Engineer: These are the sequences, starting with the target, a DUF3135 domain-containing protein from Burkholderiales.
Target: MDTKDSIDLARAERARLILEDPLVVEALADIRAELLAAWQASPARDTEGREHLFRFFKVAEKFELALKIHMETGALVSAHLRAEEERKSALTRAKEFLRG
Starting antibody Fv, heavy chain (HC) then light chain (LC): VH: QVQLVETGGGLVQPGGSLRLSCEASEINISGYFMTWVRQAPGKGLEWVSLIGPRGETYLSDSLKGRFTVSRDNSKNTMNLEMNSLRAGDTAVYYCARNRSFLRVYMDVWGQGTTVTVSS VL: AIQLTQSPSSLSASVGDRVTITCQATHDIMTSLNWYQQKPGKAPKLLIYDASKLHTGVPSRFSGSGFGTTFTFTISSLQPEDIATYFCHQGLGNPQIFGPGTKVEIK

Computed backbone of the complex, before any changes:
């Protein structure tokens, strides 16, 4: 396991803890509710205001997804490390078989 | 390989109870919202529930009081407890992972487990 | 609650045909509209999210567009493996709602 793998795994765990934090979950829920209410109440003729609200939704979503990307990177690293360990174990078993 | 597996389906009499389980493998459900969706034979998809990373629950209005959703992040599982079952609850029940909470979409689905409520 | 309708409810087309399905929402949902494919006896599979974004591994013959209340899903050249029911789904607010589905068959 190299230095980059260790950094990716640590960031994934930190992102998981952030996404599970009750204040973060509440903040995301509050943002969602507020943006949805503002969108549903906005006049269709207010093109500029609706465009700003849509951009706010996209920005809030990017924050959420940025944390999830760290978790997903760690999952890929973990899968890679498991596959590498299984290949080494298979090679060890093959060496023992050939001796017998 | 299937990353979400539902279990616990079966045949049950009206008024009975059943507990469904969704177990994740190769993915972690910690930090994600999770969804139950059901599909009656020959019918469309019907949303059942959404559960947040800390157990925040959202249930379909028609199912409140009868169904309870819960999760155990340490076991990488989500559960659906169904009580007072009726013929109309007969369906395949799917679990799914939501990638986004702000605008929900389900990027990983289980294979489903069948619940049959029959006299 | 936000309701969704789909048209047509079913269609038959030849291999190679362009297929278009429409989903209508009762409320403006921006681009928060997703499309799923369900083959008989199988779980649904995400194809399109955020109205027009292709999910990883989905063939490029599938596409989506729309904003607000009207959304379209297109298969540019129908293939035999595309026989399925297609569902739209709104991901904004609760409850989540699926459209009634569109069954696509080969002539």
Where does the binder sit?

Analyst: On a mostly helical surface. HC CDR1 and CDR2 sit near Arg16, Glu20 and Val25, HC CDR3 crosses Arg32, Glu61, Glu64 and Glu72, and the LC covers Leu36, Trp39, Phe54 and Phe57. Binder residues carry an HC or LC prefix, numbered sequentially along each chain; residues without one belong to the target. The structures and every verdict on binding here are computed, not measured at the bench.

Engineer: The first candidate is HC L102F/V104M. HC Leu102 packs on Arg32, Ala60 and Glu61, and its backbone hydrogen-bonds to Glu64. HC Val104 only grazes Arg32.

Analyst: This candidate is predicted to bind more tightly, so it becomes the parent sequence. HC Phe102 now also reaches Leu28, Ile31 and Phe57, while HC Met104 has no steady contact. The larger aromatic ring probably fills this greasy patch better, though the two substitutions aren't separated.

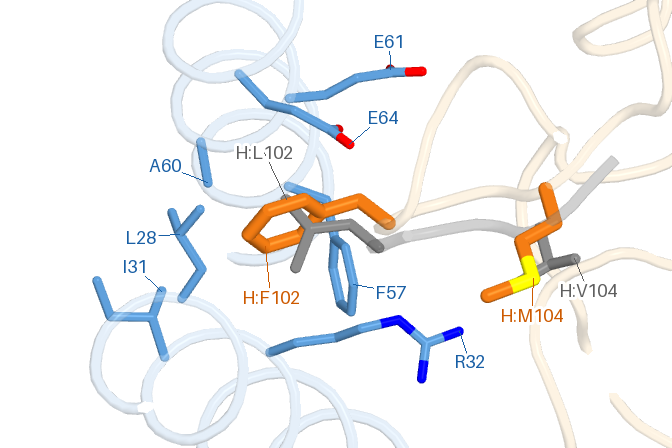
HC L102F/V104M beside Leu28, Ile31, Arg32, Phe57, Ala60, Glu61 and Glu64, with the old side chains gray, the new ones orange and the target's residues blue. These views use one predicted model apiece and draw its polar contacts as dashes; the text counts only contacts that most of the models share.

Engineer: Next is HC R103A. HC Arg103 forms a salt bridge with Glu61, and alanine can't.

Analyst: Even so, the candidate is predicted to bind more tightly and is carried forward. HC Ala103 lies lightly against Phe57, Lys58 and Glu61. The contacts don't explain the gain; perhaps holding a large charged side chain here costs more than its salt bridge returns.

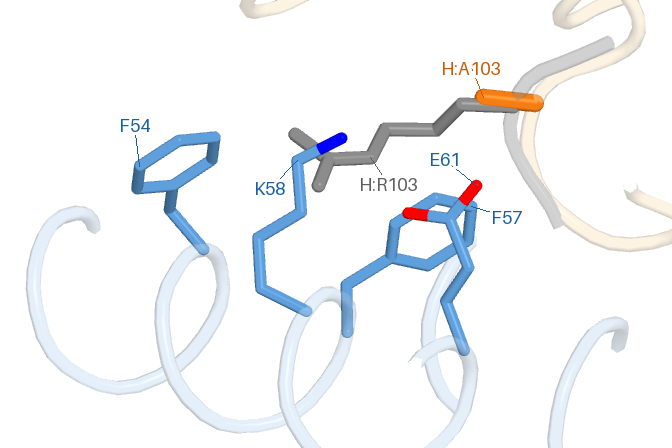
HC R103A beside Phe54, Phe57, Lys58 and Glu61.

Engineer: What about HC G31N/R54K? HC Gly31 offers a backbone hydrogen bond to Glu20. The HC Arg54 side chain hydrogen-bonds to the backbone of Glu20 and packs on Glu20, Pro22 and Val25.

Analyst: It is predicted to bind much more weakly, and the parent sequence stays. HC Asn31 packs on Glu20, but HC Lys54 moves to Glu26, Ala29 and a salt bridge with Asp30. HC Ser30 loses its contacts with Arg16 and Glu20. The new salt bridge apparently doesn't repay those losses, and the pair leaves blame unassigned.

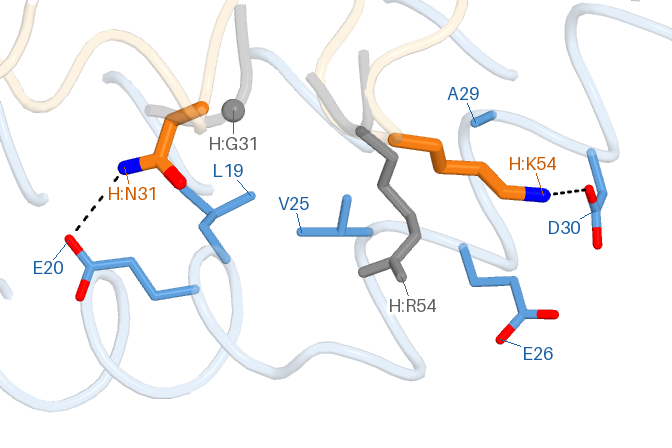
HC G31N/R54K near Leu19, Glu20, Val25, Glu26, Ala29 and Asp30, with the old binder laid onto the new pose.

Engineer: Then HC E56K/A103T. HC Glu56 just brushes Val25, and HC Ala103 has its light contacts with Phe57, Lys58 and Glu61.

Analyst: Predicted binding is about the same, so nothing is carried forward. HC Lys56 finds no steady partner. HC Thr103 gains a hydrogen bond to Glu61, while HC Phe102 loses Ile31; those changes may offset each other.

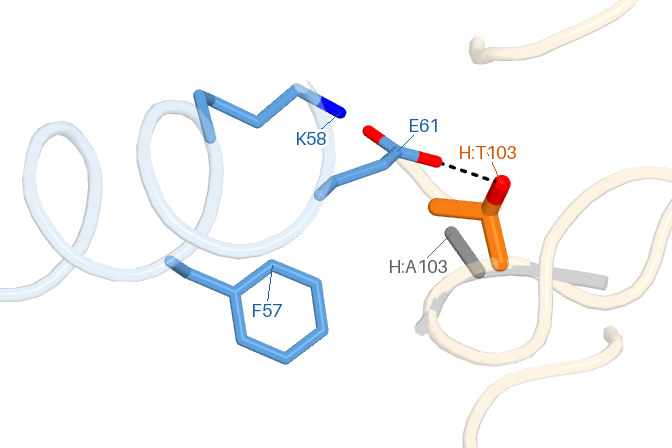
HC A103T beside Phe57, Lys58 and Glu61.

Engineer: HC E56P/S100G keeps position 56 in play. HC Glu56 still has only that brush with Val25, whereas HC Ser100 hydrogen-bonds to Glu61 and packs on it.

Analyst: Here the candidate is predicted to bind much more weakly and is dropped. HC Pro56 touches nothing steadily, and HC Gly100 barely meets Glu61 and Glu64. Glycine has no side chain to replace serine's polar contact, a likely part of the loss, but proline's share is unknown.

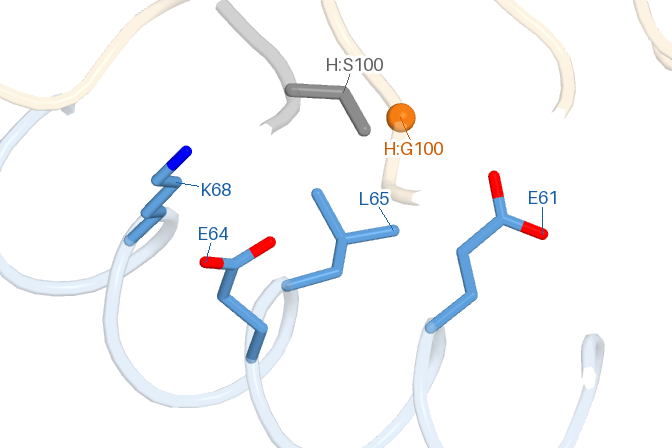
HC S100G beside Glu61, Glu64, Leu65 and Lys68.

Engineer: Does HC P53E/A103M do anything? HC Pro53 lies lightly on Leu19, Glu20 and Val25; HC Ala103 is the same small residue as before.

Analyst: Predicted binding hardly moves, and the parent sequence stays. HC Glu53 packs on Glu20 and Val25 but brings like charge close to Glu20. HC Met103 packs on Phe54, Phe57 and Lys58. The added greasy contact may be offset by that repulsion and by the loss of HC Arg54's contacts with Glu20.

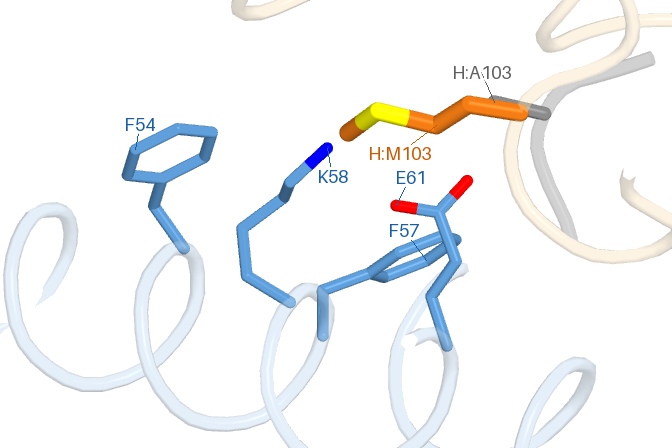
HC A103M beside Phe54, Phe57, Lys58 and Glu61.

Engineer: Now HC E56N/S100G. The old contacts are HC Glu56's touch on Val25 and HC Ser100's hydrogen bond and packing at Glu61.

Analyst: Again the candidate is predicted to bind much more weakly, and it is not kept. The model doesn't settle on a trustworthy placement, so there are no new contacts to read. Losing serine's polar side chain is a plausible factor, though HC E56N changes alongside it.

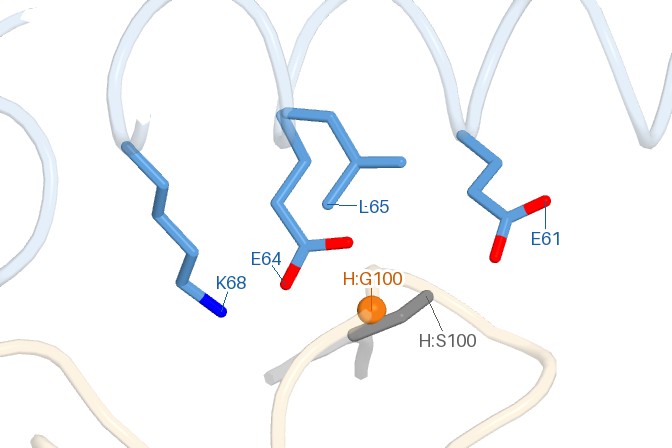
HC S100G near Glu61, Glu64, Leu65 and Lys68, with the variant laid onto the earlier design's pose.

Engineer: On the light chain, the candidate is LC T31D/G93I. LC Thr31 packs on Phe54 and hydrogen-bonds to Lys58. LC Gly93 has no steady contact.

Analyst: That one is predicted to bind more tightly and becomes the new parent sequence. LC Asp31 keeps Phe54 and forms a salt bridge with Lys58; LC Ile93 only skims Leu36 and Gln40. A negative charge facing a lysine is the likelier source of the gain, but the pair isn't split.

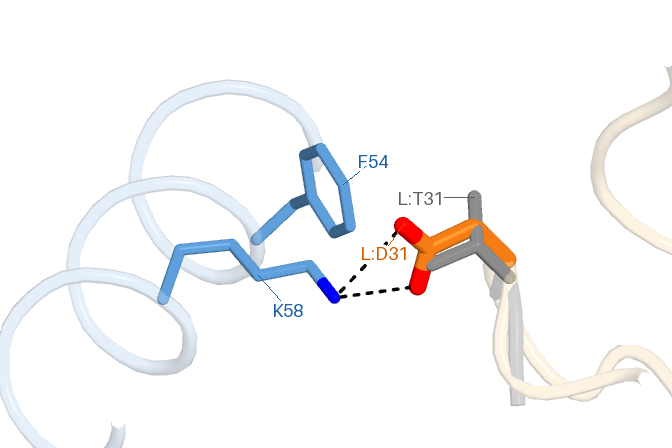
LC T31D beside Phe54 and Lys58.

Engineer: HC S30Y/Y32T alters CDR1. HC Ser30 packs on Arg16 and hydrogen-bonds to Glu20, while HC Tyr32 packs on Lys68 and Met71 and hydrogen-bonds to Glu72.

Analyst: The swap is predicted to bind more weakly, so the parent sequence stands. HC Tyr30 still packs on Arg16 but loses the Glu20 hydrogen bond, and HC Thr32 only grazes Lys68. Threonine is probably too small to replace tyrosine's reach, though both positions lose something.

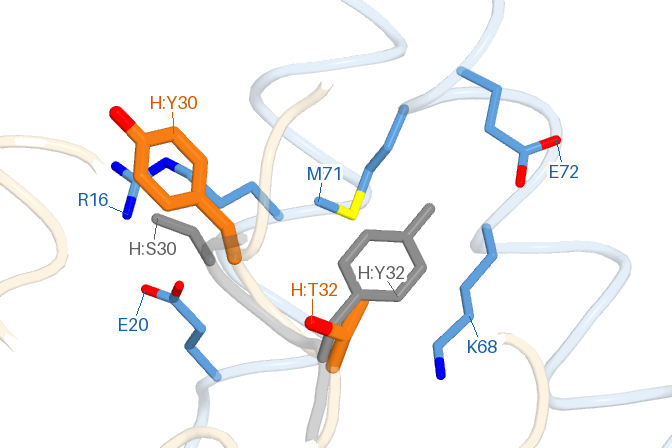
HC S30Y/Y32T beside Arg16, Glu20, Lys68, Met71 and Glu72.

Engineer: And HC F33Y/LC N94L? Neither HC Phe33 nor LC Asn94 has a steady target contact.

Analyst: There is no real change in predicted binding, and the parent sequence remains. HC Tyr33 touches Val25 faintly, and LC Leu94 still meets nothing. Small effects are unsurprising for side chains with so little contact.

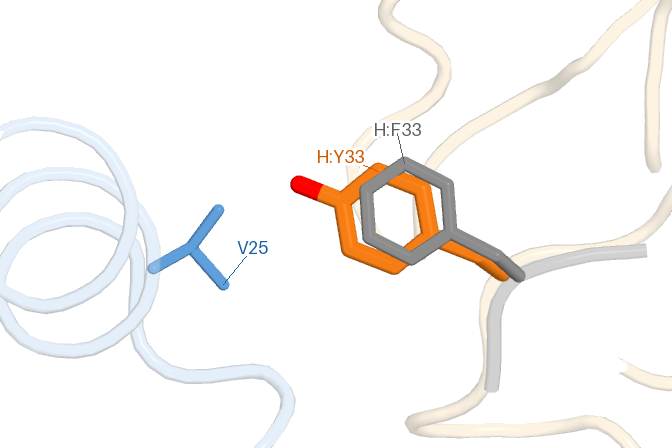
HC F33Y beside Val25.

Engineer: HC F33Y returns with HC A103T. HC Phe33 has no steady contact, and HC Ala103 now brushes only Phe57 and Glu61.

Analyst: Predicted binding stays level, so this candidate isn't adopted. HC Thr103 hydrogen-bonds to Glu61, but HC Ser100 loses its packing on Glu61 and its hydrogen bond to Glu64. Polar contact may simply be traded between neighbors.

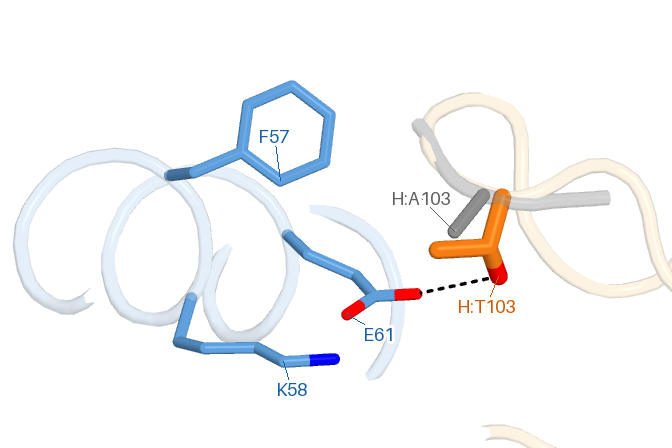
HC A103T beside Phe57, Lys58 and Glu61.

Engineer: How does HC E56F/LC L92D fare? HC Glu56 grazes Val25. LC Leu92 packs on Leu36 and Phe57, and its backbone hydrogen-bonds to Arg32.

Analyst: It is predicted to bind much more weakly and is set aside. No reliable placement emerges, so the new contacts are unknown. Putting a charged aspartate where leucine meets greasy residues is a probable cause, with HC E56F's part unresolved.

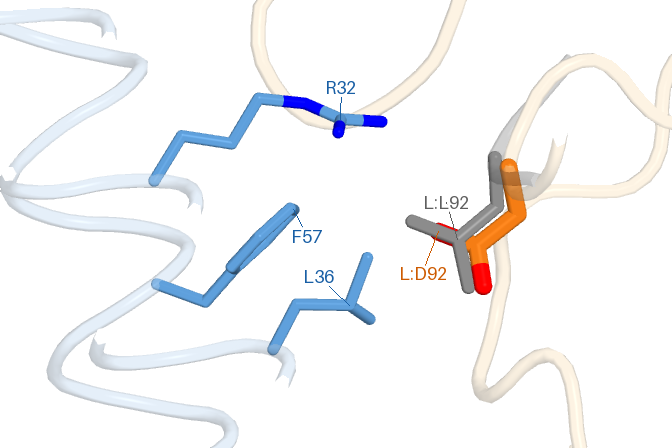
LC L92D near Arg32, Leu36 and Phe57, with the variant laid onto the earlier design's pose.

Engineer: LC M30F/D31N is next. LC Met30 packs on Trp39, Phe54 and Phe57; LC Asp31 packs on Phe54 and holds the salt bridge with Lys58.

Analyst: Together they are predicted to bind more weakly, and the parent sequence is unchanged. LC Phe30 loses Phe57, and LC Asn31 has a hydrogen bond to Lys58 in place of the salt bridge. Losing the negative charge probably contributes, but LC M30F may too.

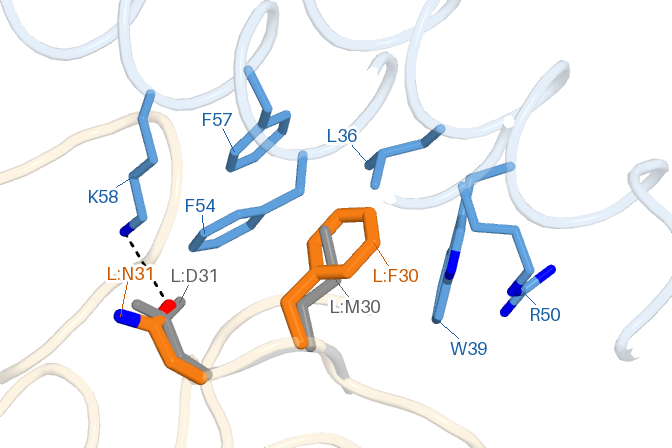
LC M30F/D31N beside Leu36, Trp39, Arg50, Phe54, Phe57 and Lys58.

Engineer: HC A103T now comes alone. HC Ala103 rests lightly against Phe57 and Glu61.

Analyst: By itself, the substitution leaves predicted binding about the same, and alanine stays. HC Thr103 makes the same light contacts, without the hydrogen bond modelled in its earlier pairings. With so similar a footprint, a flat result is reasonable.

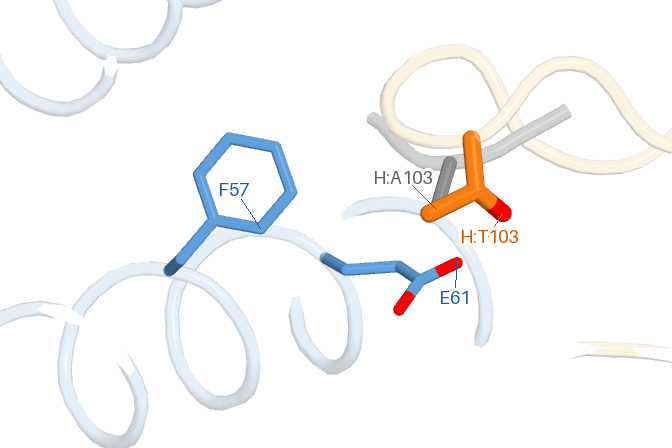
HC A103T beside Phe57 and Glu61.

Engineer: Consider HC S100E/A103P. HC Ser100 hydrogen-bonds to Glu61 and Glu64 and packs on Glu61; HC Ala103 has its slight touch on Phe57 and Glu61.

Analyst: This pair is predicted to bind much more weakly and goes no further. HC Glu100 puts like charge close to Glu64, and HC Pro103 barely meets Arg32. Repulsion between acids is a likely contributor, but proline's effect can't be separated.

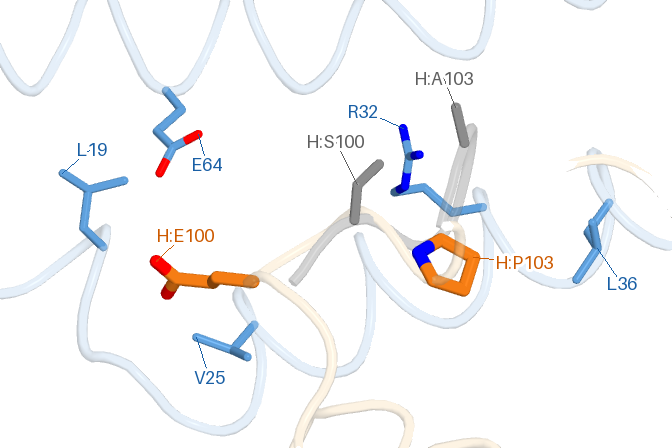
HC S100E/A103P near Leu19, Val25, Arg32, Leu36 and Glu64, with the old binder laid onto the new pose.

Engineer: LC D28W/D31W replaces two acids. LC Asp28 packs on Trp39 and forms a salt bridge with Arg50, and LC Asp31 packs on Phe54 and pairs with Lys58.

Analyst: The double substitution is predicted to bind much more weakly, so both aspartates stay. LC Trp28 packs on Trp39 and Arg50, and LC Trp31 packs on Phe54, but both salt bridges vanish. Aromatic contact probably doesn't make up for the lost charge pairing.

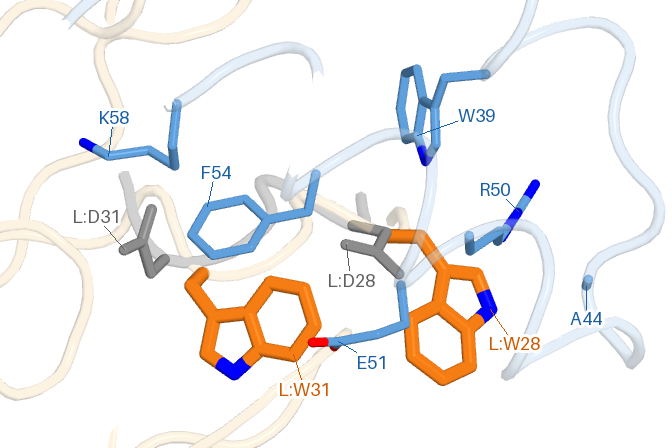
LC D28W/D31W beside Trp39, Ala44, Arg50, Glu51, Phe54 and Lys58.

Engineer: What of HC G31R/F102Y? HC Gly31 gives its backbone hydrogen bond to Glu20. HC Phe102 packs on Leu28, Ile31, Arg32, Phe57, Ala60 and Glu61, with a backbone hydrogen bond to Arg32.

Analyst: It is predicted to bind more weakly, and the parent sequence holds. HC Arg31 forms a salt bridge with Glu20 but sits close to Arg16, another positive charge. HC Tyr102 hydrogen-bonds to the backbone of Leu28 yet loses its packing on Leu28 and Ile31. Poorer greasy contact may matter, but the two effects are mixed.

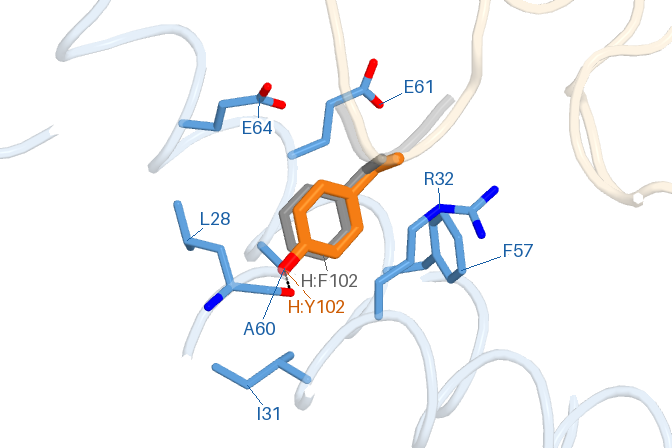
HC F102Y beside Leu28, Ile31, Arg32, Phe57, Ala60, Glu61 and Glu64.

Engineer: Which design stands at the end?

Analyst: The parent sequence set by LC T31D/G93I, which also carries HC L102F/V104M and HC R103A. It is predicted to bind far more tightly than the starting design.
Final design, HC then LC: VH: QVQLVETGGGLVQPGGSLRLSCEASEINISGYFMTWVRQAPGKGLEWVSLIGPRGETYLSDSLKGRFTVSRDNSKNTMNLEMNSLRAGDTAVYYCARNRSFFAMYMDVWGQGTTVTVSS VL: AIQLTQSPSSLSASVGDRVTITCQATHDIMDSLNWYQQKPGKAPKLLIYDASKLHTGVPSRFSGSGFGTTFTFTISSLQPEDIATYFCHQGLINPQIFGPGTKVEIK

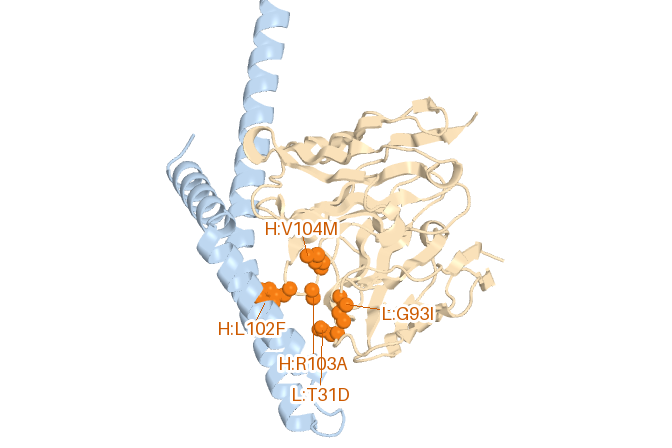
The whole final complex, with the target pale blue, the binder pale orange and the side chains that differ from the start shown as orange spheres.

Engineer: So what does this target want from a binder?

Analyst: The predictions favor a greasy center with matched charges around it. At HC 102, a large aromatic suits the patch around Leu28, Ile31 and Phe57; phenylalanine is the best residue seen, though its rivals were tested in pairs. LC Met30 and LC Leu92 serve the neighboring greasy surface, and a charge at LC 92 looks risky.

Acids suit LC 28 and LC 31, facing Arg50 and Lys58. Opposite the target's own acids, HC 100 favors a small polar serine: glycine and glutamate both accompany large predicted losses, always with a partner substitution. HC Arg99 pairs with Glu72 throughout the accepted designs, but no candidate tests it.

HC 103 favors a small, uncharged residue. Alanine beats arginine, threonine alone adds nothing, methionine brings no gain in its pair, and proline appears only in a much weaker one. In HC CDR1 and CDR2, the predictions favor keeping Ser30, Gly31, Tyr32 and Arg54 around Glu20 and Glu72, though each was changed only alongside another residue.

The broader caution is to avoid trading a working contact for a new one on appearance alone. An added salt bridge can accompany weaker predicted binding, and a lost one can accompany tighter.